How can a small protein grip a surface where oily side chains lie among charged ones? Burying the former is favorable, but covering the latter costs them their water unless a polar partner makes up for it. That is the problem posed by this site on a putative anti-sigma regulatory factor, a serine/threonine protein kinase from Solibacteraceae, of which the sequence may be one domain. All structures here are models, and the effects on binding are estimates that no experiment has tested.

Target sequence: MNGEGVVWHNQAIPYKADFSLNGNLSELERLSAEISRFCRENSLDEEAEFQLNLVLEELFVNTMRHGGCEGAQNSTRVRLRSEADGVEVVFADRGVPFDPTSVPAANVAAPLEERRAGGLGIHLVREIMRDLQYRRAGEWNQISMKRPHGPREL

Starting minibinder, 93 residues: MSEEKKKEILKEKEKIADEIMKLFKKNIDDAIKYVDEQIEKAEKEIESASGEEKENLILFLRELKFIKKFLQINSDEDFLELLANDILAKPPQ

Backbone model:
Amino acid sequence: MNGEGVVWHNQAIPYKADFSLNGNLSELERLSAEISRFCRENSLDEEAEFQLNLVLEELFVNTMRHGGCEGAQNSTRVRLRSEADGVEVVFADRGVPFDPTSVPAANVAAPLEERRAGGLGIHLVREIMRDLQYRRAGEWNQISMKRPHGPREL
Amino acid sequence: MSEEKKKEILKEKEKIADEIMKLFKKNIDDAIKYVDEQIEKAEKEIESASGEEKENLILFLRELKFIKKFLQINSDEDFLELLANDILAKPPQ
Repeated sequence: MNGEGVVWHNQAIPYKADFSLNGNLSELERLSAEISRFCRENSLDEEAEFQLNLVLEELFVNTMRHGGCEGAQNSTRVRLRSEADGVEVVFADRGVPFDPTSVPAANVAAPLEERRAGGLGIHLVREIMRDLQYRRAGEWNQISMKRPHGPREL
Repeated sequence: MSEEKKKEILKEKEKIADEIMKLFKKNIDDAIKYVDEQIEKAEKEIESASGEEKENLILFLRELKFIKKFLQINSDEDFLELLANDILAKPPQ
């Protein structure tokens, strides 16, 4: 991979969002605002904005409920980039190691309350996003994924 | 937050989920109205809540707002079914 590590410095263009969140629920308002701004600046439609909010909120809430990030400063970093084939997303957190790609498919026979216990469910993330890759880099969990453009965006 | 209050919140979530599933199958506009009523109720409860109780209500309010937005964006039946399988899901049959 020649130079892809350098790409984000001069090829943060076009259309990169890159922000950090603290480990508290009030940061959800900031997350939503950053996503809204990103979608507006990249001409993404209402469905794309909804799906990005759904995915990123689920991942963020999990850092507090299960990851040990509650109260931590700058415990989450989110990067977004719109490309020709979709939106690339990198979500990183300083929580305990947790690989969302290893979570079993949702047990649809389970009571509704069990399916909602972890927010909207990590399996929704896996149904919306493609190319999910997890790695632990130092103290960071890093999840990279892509939201393909919808049929109407083609 | 008291154990009694936590149990009340869980029961209320279960009732709301059941009603949304019923209304979703019949008339999506009625589902949206019902969710709006629950949002208003949660917002009022948050005004007088504190500590852990308030945090639980804030998360519940956000779940309601996601459900409302989902119902409002419903121009794609395949996407609706995908989200319903994750949030409201029982499999077909």

Each trial makes a replacement in the binder and compares it with the parent, the best design so far. At the start, the binder's third helix makes most of the contacts, with a few from the fourth.

What does I87K, a charge in the fourth helix, do?

Result: It is predicted to weaken binding. I87 only grazes target R116, and the variant has no reliable pose. Lysine may be repelled by that arginine, or the binder may miss the isoleucine in its own packing.

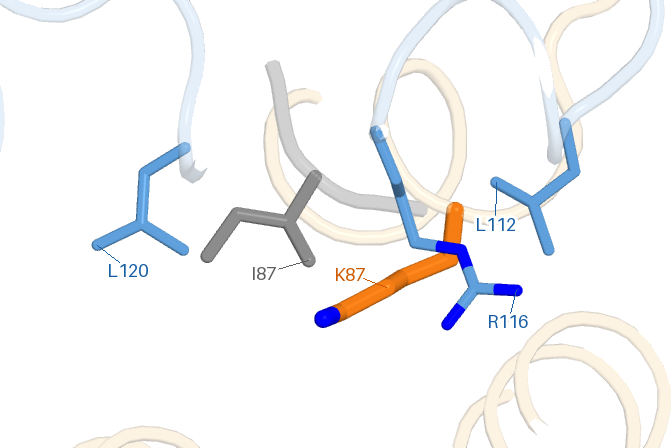
I87K overlaid on the parent's pose near target L112, R116 and L120, with the old side chain gray, the new one orange and target residues blue. Only one of the repeated predictions is pictured each time, with dashes for its possible hydrogen bonds; a bond that most other predictions lack is treated as absent in the text.

Can the third helix take a polar side chain through L59N?

Result: The modelled interaction gets weaker. L59 rests against target L25, whereas the asparagine variant cannot be placed with confidence. An amide is probably a poor partner for that leucine.

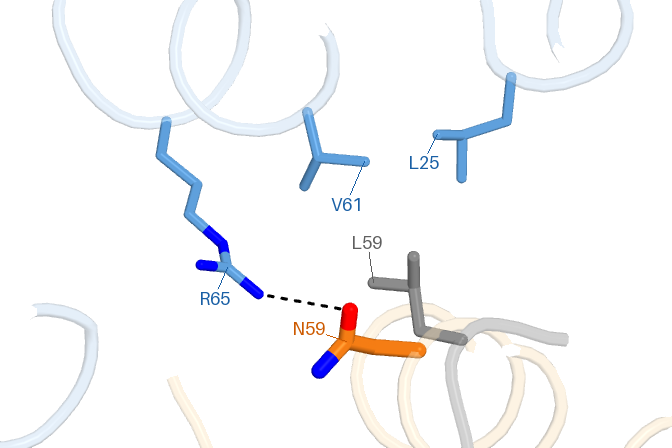
L59N with target L25, V61 and R65.

What about a large ring there, L59W?

Result: This is a far poorer predicted binder, again without a dependable pose. Tryptophan is hydrophobic, but may be too bulky for the space beside target L25.

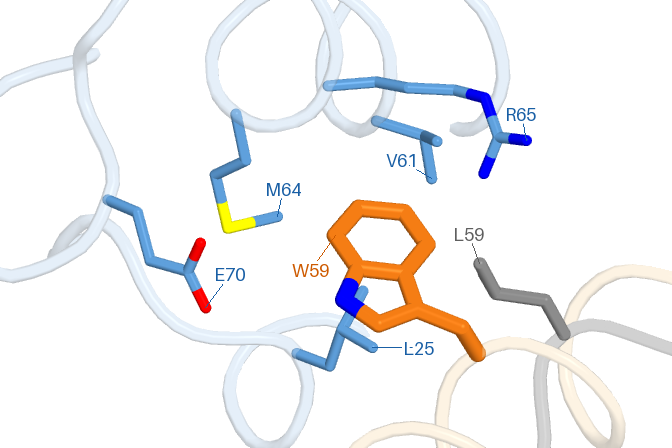
L59W with target L25, V61, M64, R65 and E70.

How does A89V, at the end of the fourth helix, fare?

Result: It is expected to reduce affinity. A89 has no steady target contact, and the variant's placement is uncertain. Contacts offer no explanation, though valine generally suits a helix less well than alanine.

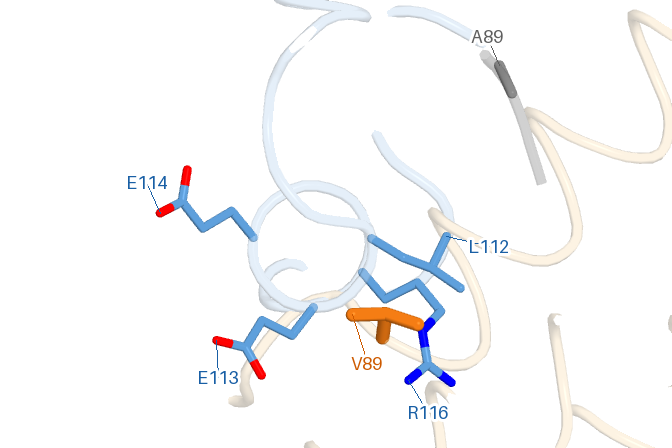
A89V on the parent's pose, with target L112, E113, E114 and R116.

What happens when F66L removes a ring from the third helix?

Result: The variant is predicted to bind more weakly. F66 lies across target F50, N53, L54 and E57, and with leucine no clear binding mode emerges. The broad ring likely covers this patch better.

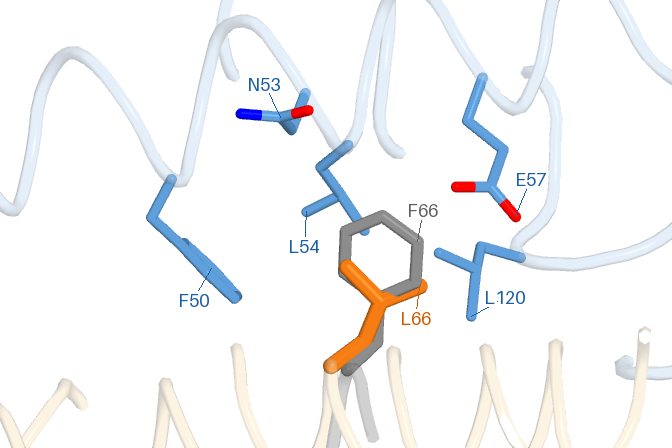
F66L on the parent's pose, with target F50, N53, L54, E57 and L120.

And the same exchange one turn along, F70L?

Result: The modelled interaction gets much weaker. The binder's F70 touches target F50, while the leucine variant finds no convincing pose, suggesting that ring-to-ring contact matters.

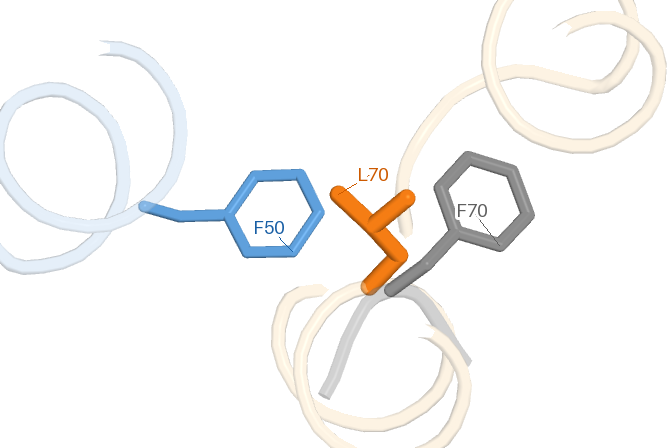
F70L beside target F50.

What if F70Y adds a hydroxyl to that ring?

Result: It is expected to enhance affinity greatly, and the variant becomes the parent. Tyrosine still meets target F50, but the pose shifts. Binder N56 now hydrogen-bonds to target R65, and binder F79 and L83 reach target I128 and L54, respectively. The hydroxyl has no evident partner, so the benefit may come from this reseating.

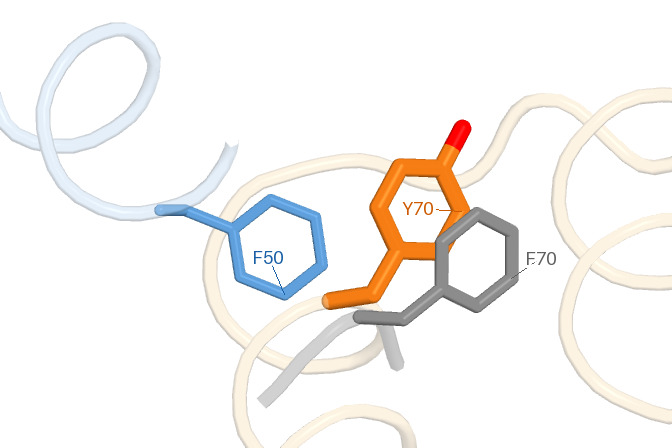
F70Y beside target F50.

What follows when N56A shortens a polar residue in the third helix?

Result: It is predicted to weaken binding sharply. The hydrogen bond from N56 to target R65 disappears, and alanine makes no lasting contact. The amide appears to be a useful anchor for that arginine.

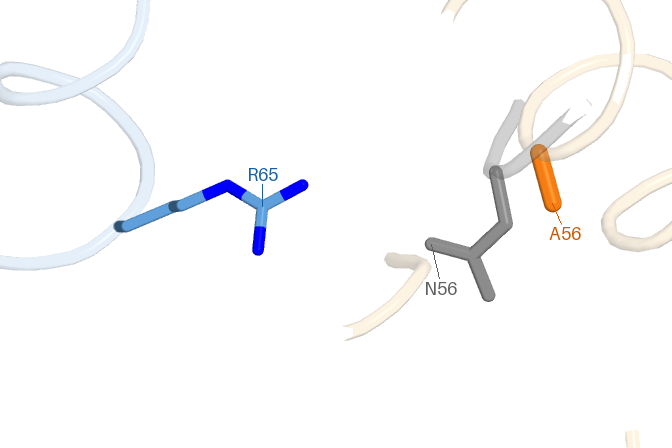
N56A beside target R65.

Can isoleucine stand in for a ring, as in F66I?

Result: The variant is a much poorer predicted binder. Isoleucine keeps target F50 and L54 but gives up N53 and E57. Binder L10 gains target L112, yet binder E55, N56 and R62 lose their respective contacts with target L25, R65 and L28. As with leucine, a smaller side chain seems unable to support this stretch of the interface.

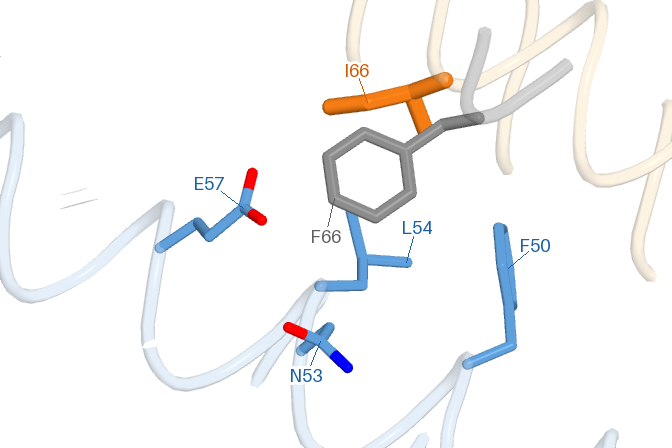
F66I with target F50, N53, L54 and E57.

How does Y70T, a hydroxyl without a ring, compare?

Result: It is expected to reduce affinity greatly. Y70 sits against target F50, but the threonine variant has no trustworthy pose. A hydroxyl on so short a side chain apparently cannot replace the aromatic surface.

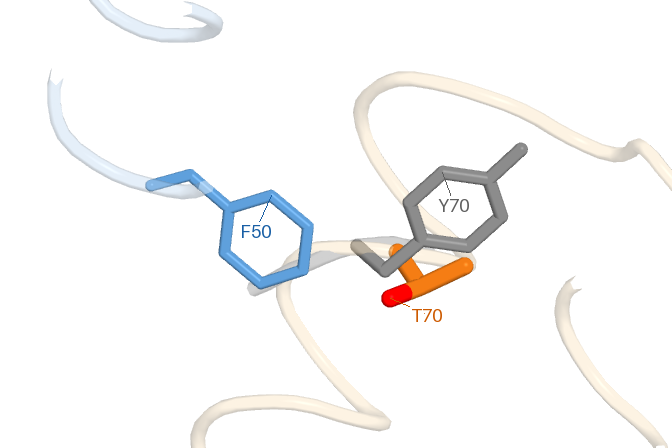
Y70T beside target F50.

What does E55F, trading an acid for a ring in the third helix, bring?

Result: Predicted binding is about the same, and the parent stays. E55 touches target L25 and lies near the like-charged target E70. Phenylalanine removes that charge, keeps L25 and adds target R65, while binder I58 reaches L25 and the backbone of binder P91 hydrogen-bonds to R65. However, binder N56 loses its bond to R65, which may cancel the gains.

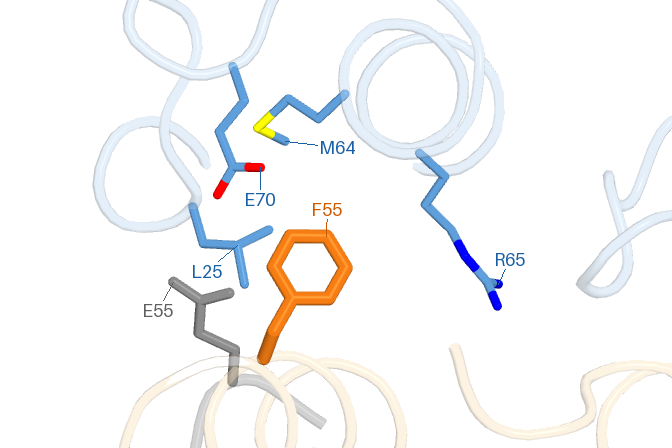
E55F with target L25, M64, R65 and E70.

How does L59F do in this parent?

Result: The modelled interaction becomes far weaker. L59 now nestles against target L25, V61 and R65, and phenylalanine leaves the pose unresolved. Like tryptophan, it may be too large and rigid here.

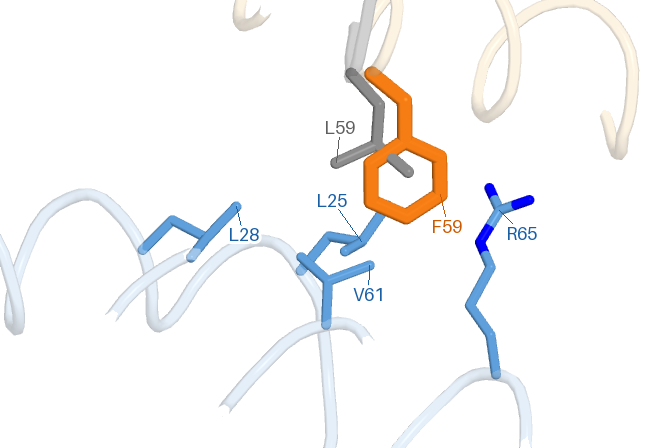
L59F on the parent's pose, with target L25, L28, V61 and R65.

What does L82Q, an amide in the fourth helix, change?

Result: The variant is predicted to bind much more weakly. L82 leans on target L124 and E127, and no reliable arrangement is found with glutamine. Despite the nearby acid, this position seems to need a nonpolar surface.

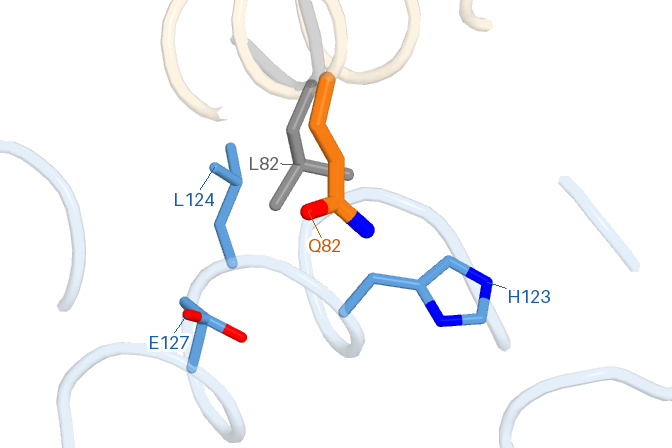
L82Q on the parent's pose, with target H123, L124 and E127.

What about D18Q, in the first helix?

Result: It is a better predicted binder and becomes the parent. Neither side chain contacts the target steadily. Elsewhere, the backbone of binder P91 gains a hydrogen bond to target R65, while binder D86 nears the like-charged target E58. The effect is presumably indirect, perhaps because glutamine favors a helix more than aspartate does.

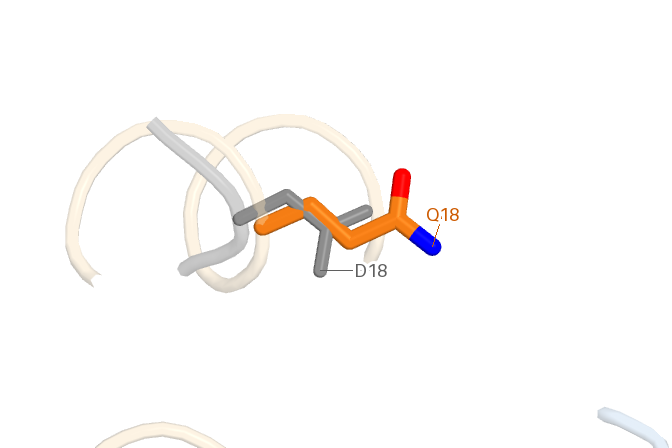
D18Q, with no target residue close enough to draw.

How does the charge reversal E81K, in the fourth helix, turn out?

Result: It is predicted to weaken binding. Neither glutamate nor lysine has a steady target partner, so contacts do not explain the loss.

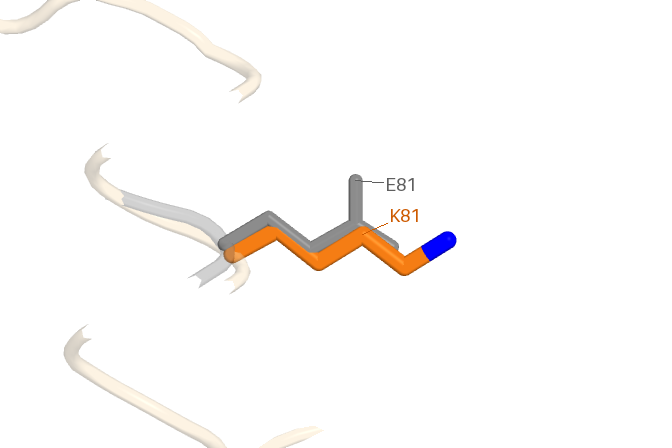
E81K, with no target residue near enough to show.

Does a flexible chain, L59M, suit the third helix?

Result: It is expected to reduce affinity substantially. Methionine keeps target L25 but trades target V61 for L28. Binder R62 loses its hydrogen bond to target S32 and its packing against E57, and binder L82 leaves target E127. With the amide and both rings also poorer, leucine's particular shape seems to matter as well as its oiliness.

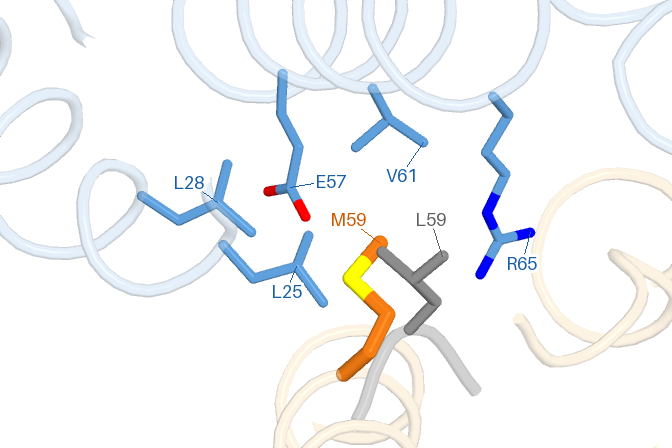
L59M with target L25, L28, E57, V61 and R65.

What is the effect of Y70V, a compact nonpolar replacement?

Result: It is a far poorer predicted binder. Where Y70 meets target F50, valine yields no settled pose. Together with leucine and threonine, this points to a need for an aromatic ring.

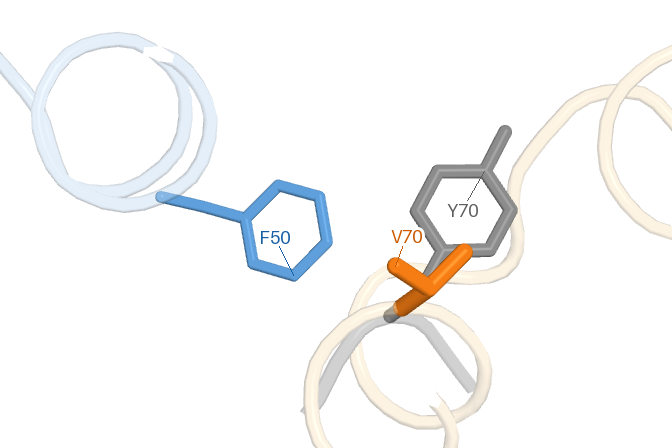
Y70V on the parent's pose, beside target F50.

What does K90R, which keeps a positive charge in the binder's tail, do?

Result: The variant is predicted to bind more tightly and is carried forward. Arginine retains lysine's salt bridge with target E58 and adds packing against V61, although it approaches the like-charged target R116. Binder L10 and N85 gain target E113 and R115, respectively, while binder D86 forms a backbone hydrogen bond with R116 and no longer crowds E58. The broader guanidinium group may help seat this end of the binder.

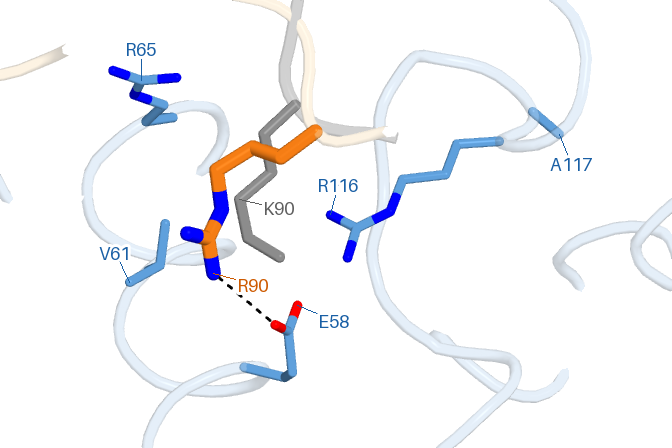
K90R with target E58, V61, R65, R116 and A117.

The best design overall carries F70Y, D18Q and K90R. It has a confidently modelled interface and is predicted to bind far more tightly than the starting design.

Final sequence: MSEEKKKEILKEKEKIAQEIMKLFKKNIDDAIKYVDEQIEKAEKEIESASGEEKENLILFLRELKFIKKYLQINSDEDFLELLANDILARPPQ

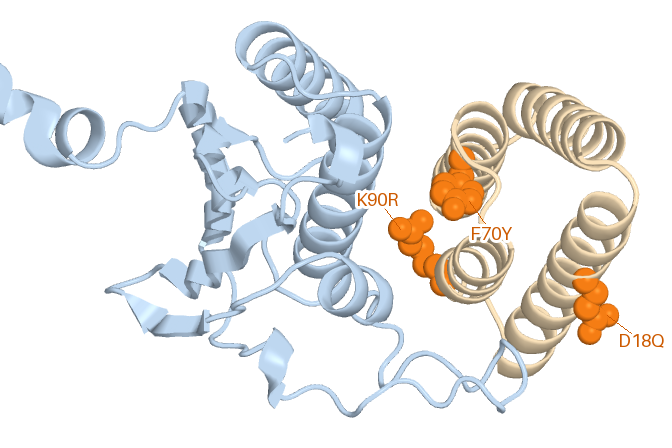
The whole final complex, with the target pale blue, the binder pale orange and the side chains that differ from the start as orange spheres.

What, then, does this target want from a binder? The predictions favor aromatic rings against target F50: phenylalanine at binder position 66, which also covers L54, and tyrosine at 70. They favor leucine at 59 against target L25 and V61, and leucine at 82 against target L124.

Around these nonpolar contacts, the models favor matched polar partners: asparagine at binder position 56 for target R65, and arginine at 90 for target E58. Binder R62 and K69 also pair with target E57 and E46, though neither was varied. Away from direct contact, glutamine is preferred to aspartate at binder position 18.

The predictions argue against non-aromatic replacements at binder positions 66 and 70, against asparagine, methionine or large rings at 59, and against alanine at 56 or glutamine at 82. They also disfavor lysine at 81 or 87 and valine at 89, even though those positions had little or no target contact when tried.